A nanobody interface on a Limisphaerales nucleotidyltransferase family protein

A helical serine, small and polar among larger and mostly charged neighbours, marks the site considered here on a nucleotidyltransferase family protein from Limisphaerales. The binder is a nanobody of 115 residues, and numbering is sequential along each chain. All structures and effects described are computed predictions, not measurements.

Target sequence: MRTCGILLAAGRARRMGQPKLLLPWGHSTVLATVADAFLGAGLDPVLVVVGPGSEALRAALTGRPVRLVENPDPEGEMLRSVRCGLSAAPKDADAFAVSPADLPGLTAELIRGLLTGHERLGGKITVPVWQGRRGHPLIFAAELRAEVLSRFDGVGLRGLLEAHAAEVREWPAPDASPLLDFDTPEDYARGLARWKTARAGGDPR

Starting nanobody: QVQLVESGGALVQPGGSLRLSCAASGFTLSDDVSRWYRQAPGKEREWVAGMAPDSDDTSYEDSVKGRFTISRDDARNTVYLQMNSLKPEDTAVYYCNVEVKRLYWGQGTQVTVSS

The two are predicted to dock like this:
Amino acid sequence: MRTCGILLAAGRARRMGQPKLLLPWGHSTVLATVADAFLGAGLDPVLVVVGPGSEALRAALTGRPVRLVENPDPEGEMLRSVRCGLSAAPKDADAFAVSPADLPGLTAELIRGLLTGHERLGGKITVPVWQGRRGHPLIFAAELRAEVLSRFDGVGLRGLLEAHAAEVREWPAPDASPLLDFDTPEDYARGLARWKTARAGGDPR
Amino acid sequence: QVQLVESGGALVQPGGSLRLSCAASGFTLSDDVSRWYRQAPGKEREWVAGMAPDSDDTSYEDSVKGRFTISRDDARNTVYLQMNSLKPEDTAVYYCNVEVKRLYWGQGTQVTVSS
Repeated sequence: MRTCGILLAAGRARRMGQPKLLLPWGHSTVLATVADAFLGAGLDPVLVVVGPGSEALRAALTGRPVRLVENPDPEGEMLRSVRCGLSAAPKDADAFAVSPADLPGLTAELIRGLLTGHERLGGKITVPVWQGRRGHPLIFAAELRAEVLSRFDGVGLRGLLEAHAAEVREWPAPDASPLLDFDTPEDYARGLARWKTARAGGDPR
Repeated sequence: QVQLVESGGALVQPGGSLRLSCAASGFTLSDDVSRWYRQAPGKEREWVAGMAPDSDDTSYEDSVKGRFTISRDDARNTVYLQMNSLKPEDTAVYYCNVEVKRLYWGQGTQVTVSS
């Protein structure tokens, strides 16, 4: 099974006042950390959807076998970025894994577990859940590509989940990382501190 | 200037067929997603079918699957909706739609399925 990864990196960080995806995370950036998790999980290809003027994001991904895809109008809804990724994806993909890029707690191990869950649970859509809350990445079968490309304006991927509720499978995540995005400097500091604490209980890296 | 012009709406008997056309000007259809919507009297506009830019990838609302086919003629810059096995429930104004930089709609074409 070949799953194409789509990272959504075209959003503006209006409440951060700075490019949040370029913020440090360990020895890397937020963006590169999530891209490395996608790559390490065996997602192929990994597409990173960016807006105009994305030179700094491209530089942050230097040396990584990812493919950048431009959303020329990032001020619209996030579904437009998803569609940019789907339009660039290979025709022979069996599934798509879609996530915003601001979840630096995601790991290759968690995403591999989610991909295995998608195969075993037998649905068309698989979503990680932690303590009753749905998170990211969202995995959906390639047969739904044309529908996502053409339907759900104004509602986004929630509309996909609603339209195919009988085919949605909830995968129990081992931790809260599928839910831990950030929108403010306080969120970032809290997330980073939590991440450092979790790593201190094991290997420093 | 983007323009979408639908045609082909008519009165047909149940079980009949129609082909709707949507001619585009001011942009190239194959660069964007082409969509058909319909609106029956007193109901909300609903999505019917969509076609990805690469023309091999289509999707349909459940009630029309197997009866309706979306297609595109790139040389004519036109998207079609072939409607077979029509039912009274298919009676609606049909709209084509594309998203270039902003959402564009045609003016609609009336389809009536009645004996």

That serine is target Ser150. In CDR1, binder Val33 rests against it and target Leu149, while binder Arg35 reaches its backbone and target Asp153. Framework Trp47 lies against target Arg151. In CDR2, Asp54 and Asp57 pair with target Arg145, and Ser59 meets target Ala146 and Glu147. In CDR3, Glu99 pairs with target Arg80 and Arg83. Each step makes substitutions in the template, the best nanobody so far.

Arg35Ser with Asp56Gln yields a binder predicted to grip the target far less firmly than the starting template. Serine cannot reproduce the salt bridge from binder Arg35 to target Asp153, and no reliable binding arrangement emerges. Binder Asp56 has no stable contact, so losing the arginine is the likelier cause.

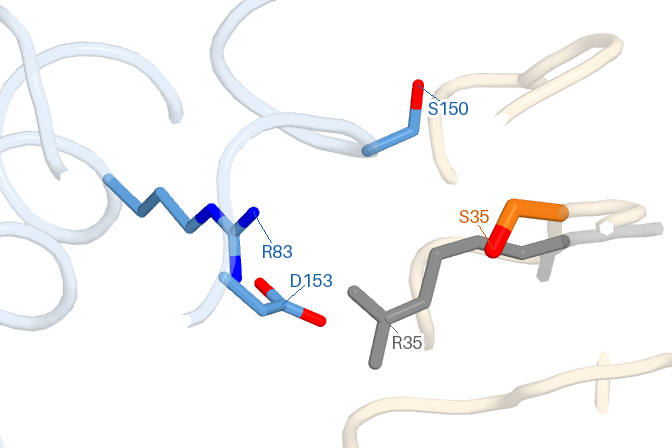
Arg35Ser beside target Arg83, Ser150 and Asp153, with the old side chain gray, the new one orange and target residues blue. Here and below, any dashes link polar atoms that lie close in one sampled model; a bond that most other predictions lack is treated as absent in the text.

For Asp32Tyr, Ser34Thr and Glu99Tyr, the computed consequence is a gain in complex formation. Binder position 99 trades its salt bridges for packing against target Arg80 and a hydrogen bond to target Asp73. It also stops placing a negative charge near target Asp153, which may help. Binder Ser59 gains a hydrogen bond to target Ser150, while positions 32 and 34 form no lasting contacts. All three substitutions enter the template.

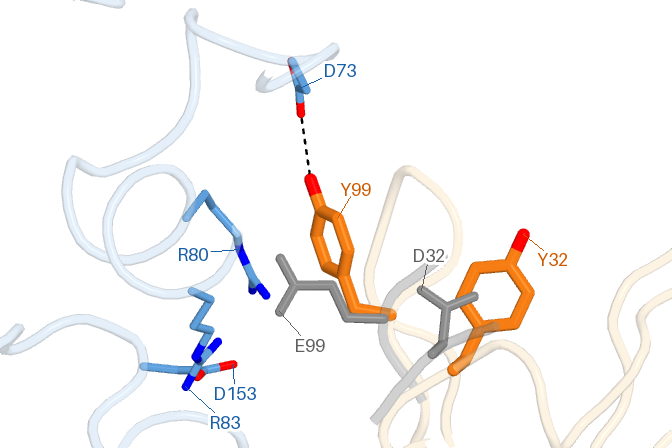
Glu99Tyr and Asp32Tyr with target Asp73, Arg80, Arg83 and Asp153.

Following Gly50Ser, Tyr99Gly and Leu103Trp, the nanobody is expected to bind much less tightly, and it cannot be placed with confidence. Glycine removes the side chain that reaches target Asp73 and Arg80. The other substitutions add bulk where the template only grazes target Ser150 and Asp153, so lost packing and crowding are both plausible.

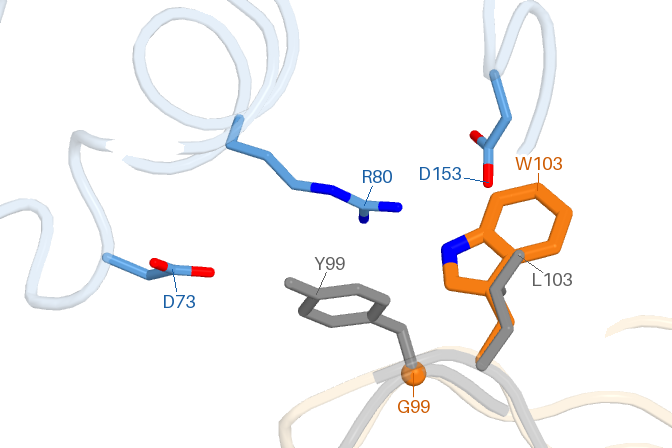
Leu103Trp and Tyr99Gly laid onto the template pose, with target Asp73, Arg80 and Asp153.

Modelled binding under Asp54Trp, Ser59Arg and Tyr99Gln is severely impaired, with no dependable pose. In the template, binder Ser59 hydrogen-bonds to target Ser150 and the Ala146 backbone, a close fit that arginine may be too long to keep. Removing the ring at binder position 99, or adding tryptophan near target Lys91, could also contribute.

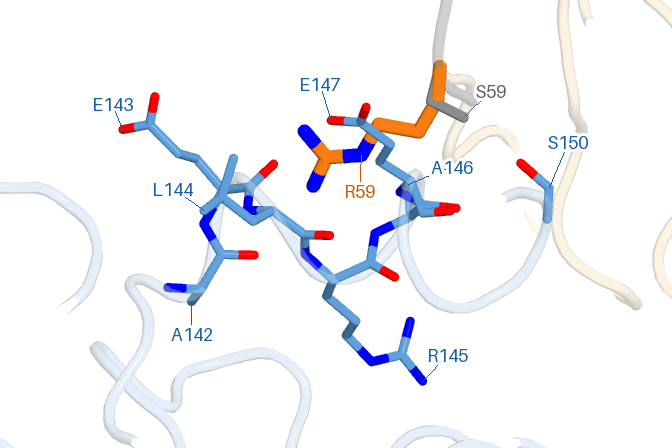
Ser59Arg laid onto the template pose, near target Arg145, Ala146, Glu147 and Ser150.

Combining Arg35Pro, Asp57Leu and Ser59Met gives a far weaker predicted grip than the template's. The step removes the side chains that form salt bridges to target Asp153 and Arg145, along with the hydroxyl that bonds to target Ser150. Proline may also distort the binder's strand, though the complex is too uncertain to show this.

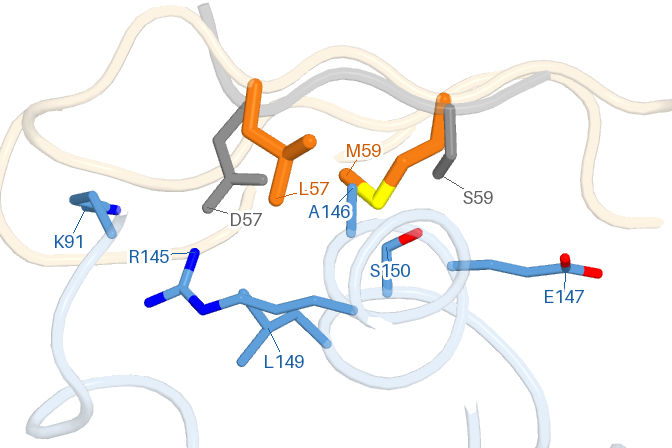
Ser59Met and Asp57Leu laid onto the template pose, near target Arg145, Ala146, Glu147 and Ser150.

Leu29Phe and Asp31Ser bring a computed loss in complex formation. Neither position holds a steady contact before or after, yet binder Arg35 and Ser59 both lose their hydrogen bonds to target Ser150. An indirect effect through the shape of CDR1 is possible.

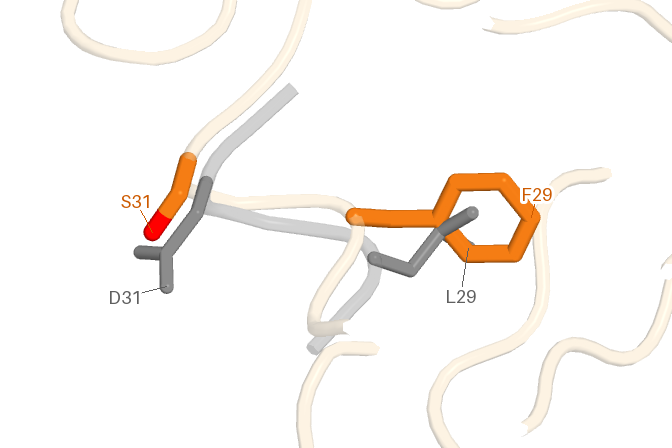
Leu29Phe and Asp31Ser, with no target residue near enough to draw.

After Val33Asn and Ser59Arg, the nanobody is predicted to bind far less tightly, and its placement becomes unclear. A polar amide replaces the valine lying against target Leu149 and Ser150, and arginine again replaces the compact, hydrogen-bonding serine. Either could spoil the fit against the helix.

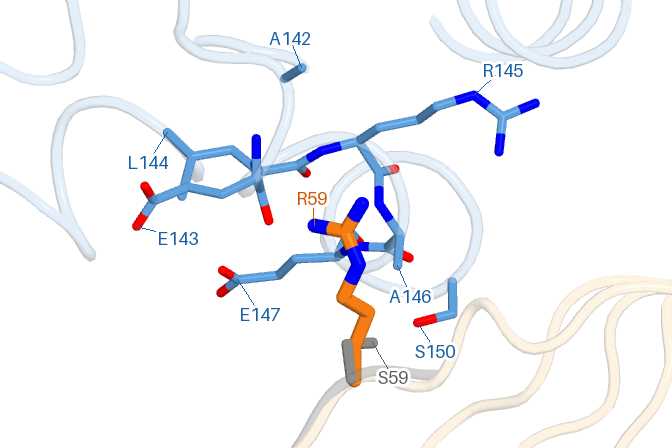
Ser59Arg superposed on the template pose, beside target residues Ala142 to Glu147 and Ser150.

Predicted binding under Val100Ile and Leu103Asp is improved. The contacts do not explain this: binder position 100 has no persistent partner in either form, and binder Asp103 brings a like charge near target Asp153, which the leucine only brushes. Both substitutions are carried forward.

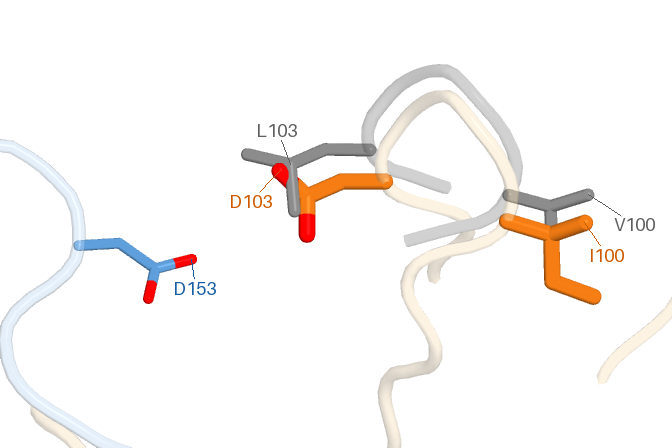
Leu103Asp and Val100Ile with target Asp153.

Arg35Tyr, Gly50Leu and Tyr99Gln yield a binder expected to hold the target much less firmly than the updated template. Tyrosine lacks the charge that pairs with target Asp153, leucine adds bulk beside target Ser150, and glutamine replaces the ring resting on target Arg80. With no trustworthy pose, their shares remain unknown.

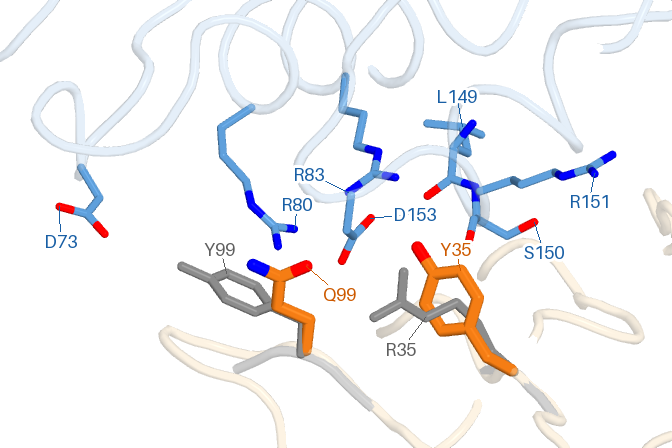
Arg35Tyr and Tyr99Gln laid onto the template pose, near target Arg80, Arg83, Ser150 and Asp153.

The modelled consequence of Ser55Ala, Ser59Asp and Tyr99Gln is a large loss in complex formation. Aspartate at binder position 59 would sit beside target Glu147, where repulsion is plausible, and the tyrosine's packing on target Arg80 is again given up. No well-defined complex results.

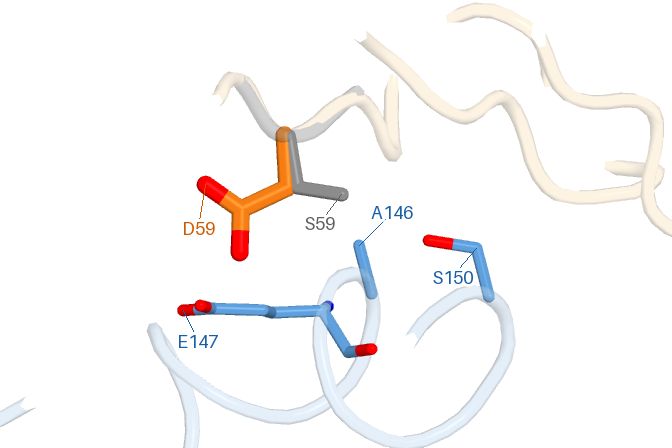
Ser59Asp laid onto the template pose, with target Ala146, Glu147 and Ser150.

Following Gly50Ser, Pro53Thr and Thr58Val, the nanobody is expected to bind far less tightly, with no settled orientation. The original residues make little or no contact, so lost interactions hardly explain the result. Binder Gly50 may leave necessary room beside target Ser150, or binder Pro53 may maintain the shape of CDR2.

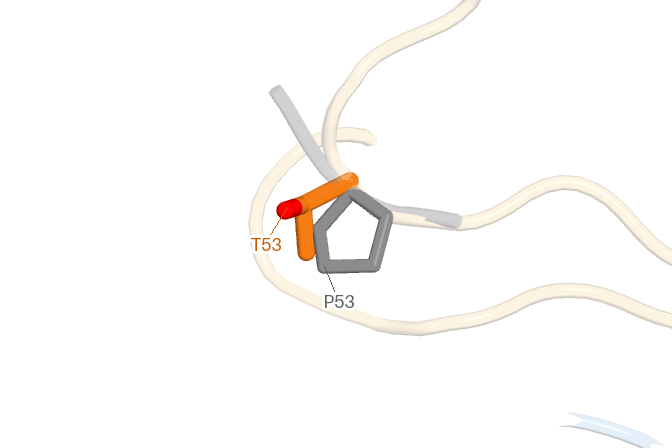
Pro53Thr laid onto the template pose, with no target residue close enough to show.

Computed binding under Asp31Ser, Ser55Pro and Asp57Tyr is improved. Binder position 57 gives up its salt bridge to target Arg145 and lays an aromatic ring against target Ala146 and Leu149, a nonpolar patch that plausibly suits it. The pose shifts: binder Arg35 moves its backbone hydrogen bond and packing from target Ser150 to Arg151, leaving the like charge of target Arg83, and binder Val33 reaches target Asp153. Binder Ser31 and Pro55 have no stable contacts, although proline could stiffen CDR2. All three substitutions join the template.

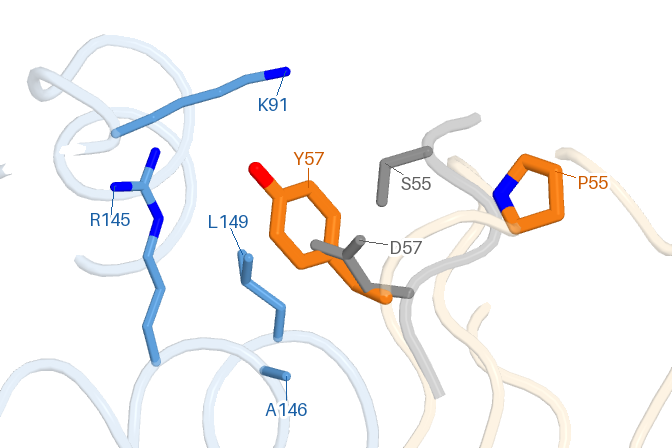
Asp57Tyr and Ser55Pro, with the old binder laid onto the new pose, near target Lys91, Arg145, Ala146 and Leu149.

Arg35Gly with Ser59Thr produces a binder whose predicted grip is far weaker than this template's. Threonine keeps the hydrogen bond to target Ser150 and the contact with target Glu147. Glycine, however, loses the arginine's packing and backbone hydrogen bonds at target Arg151 and Asp153, which points to binder position 35 as the probable cause.

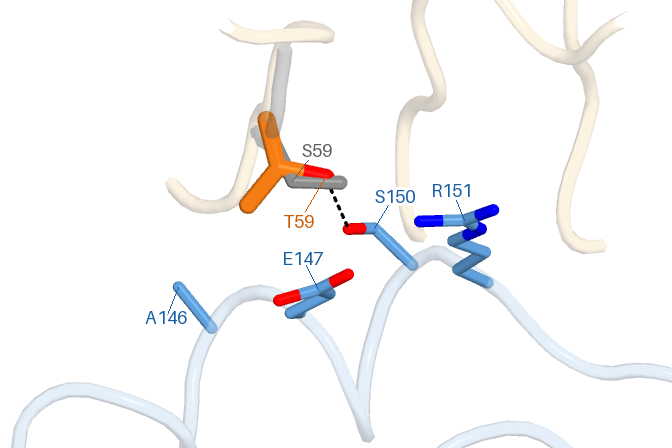
Ser59Thr with target Ala146, Glu147, Ser150 and Arg151.

Val33Gly, Gly50Ile and Ser59Val lead to a large computed loss in complex formation and leave no credible pose. The step strips away packing on target Ser150 and Asp153, introduces a branched side chain near that serine, and removes the hydroxyl bonded to it. Any of these could be responsible.

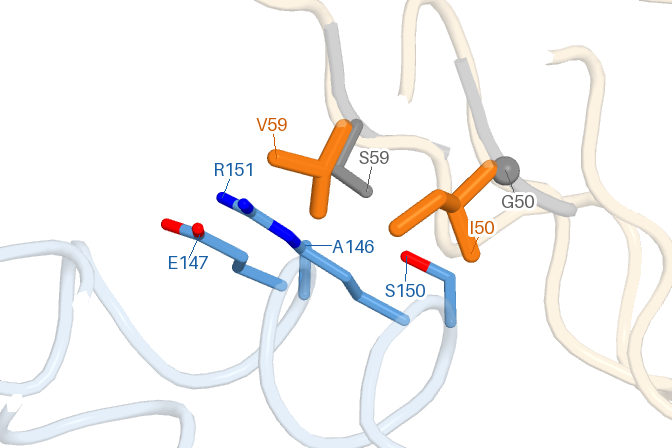
Ser59Val and Gly50Ile laid onto the template pose, with target Ala146, Glu147, Ser150 and Arg151.

Predicted binding under Tyr57Ser and Tyr99Glu is greatly impaired. Binder Ser57 only skims target Ala146, where the tyrosine covers both it and Leu149. Binder Glu99 recovers salt bridges to target Arg80 and Arg83 but gives up the ring's current packing on target Asp153 and Gly154. The pose shifts, returning binder Arg35 from target Arg151 toward Ser150 and Arg83. The restored charge pairs apparently cannot compensate for losing both rings.

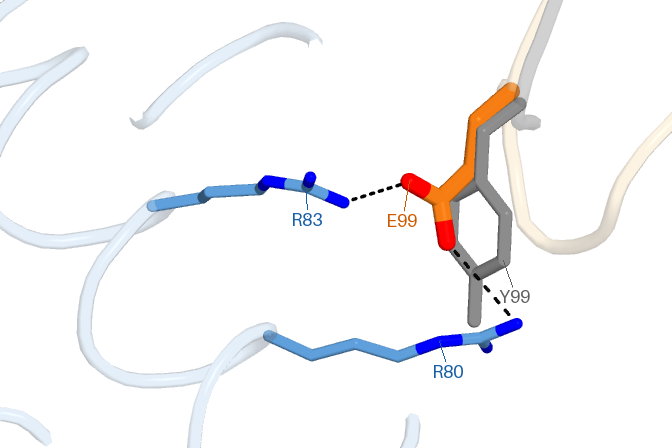
Tyr99Glu, with the old binder laid onto the new pose, beside target Arg80 and Arg83.

The best design overall carries Asp31Ser, Asp32Tyr, Ser34Thr, Ser55Pro, Asp57Tyr, Glu99Tyr, Val100Ile and Leu103Asp. It is predicted to bind far better than the starting nanobody, through a confidently modelled interface.

Final nanobody: QVQLVESGGALVQPGGSLRLSCAASGFTLSSYVTRWYRQAPGKEREWVAGMAPDPDYTSYEDSVKGRFTISRDDARNTVYLQMNSLKPEDTAVYYCNVYIKRDYWGQGTQVTVSS

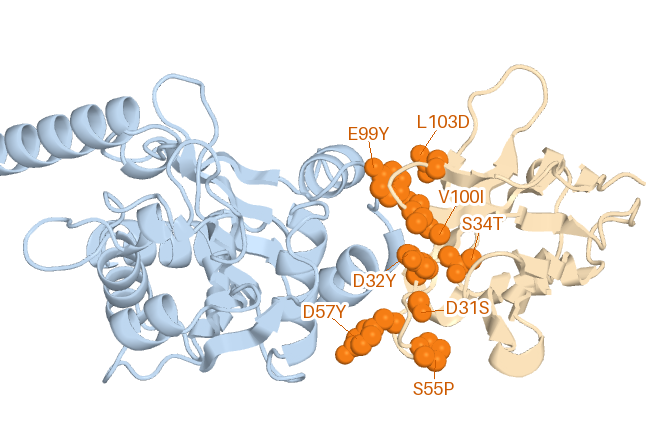
The whole final complex, with the target pale blue, the binder pale orange and side chains that differ from the start as orange spheres.

The predictions favor a binder that covers the target from Ala146 to Gly154 with close packing and hydrogen bonds. They favor arginine at binder position 35, long enough to reach the backbone of target Arg151 and Asp153, and a small hydroxyl side chain at position 59 to bond with target Ser150. Nonpolar support comes from binder Val33 on target Ser150 and Asp153, binder Trp47 on target Arg151, and binder Ala52 on target Leu149 and Ser150, although positions 47 and 52 are never varied. Despite the target's nearby arginines, tyrosine appears preferable to an acid at binder positions 57 and 99, where the rings cover the two ends of this stretch.

The predictions disfavor designs that replace binder Arg35, enlarge Gly50, shrink Val33 or make it polar, remove the tyrosines at 57 and 99, or put a charged or nonpolar side chain at 59. Because every step combines substitutions, each of these preferences remains an inference from the contacts and outcomes together.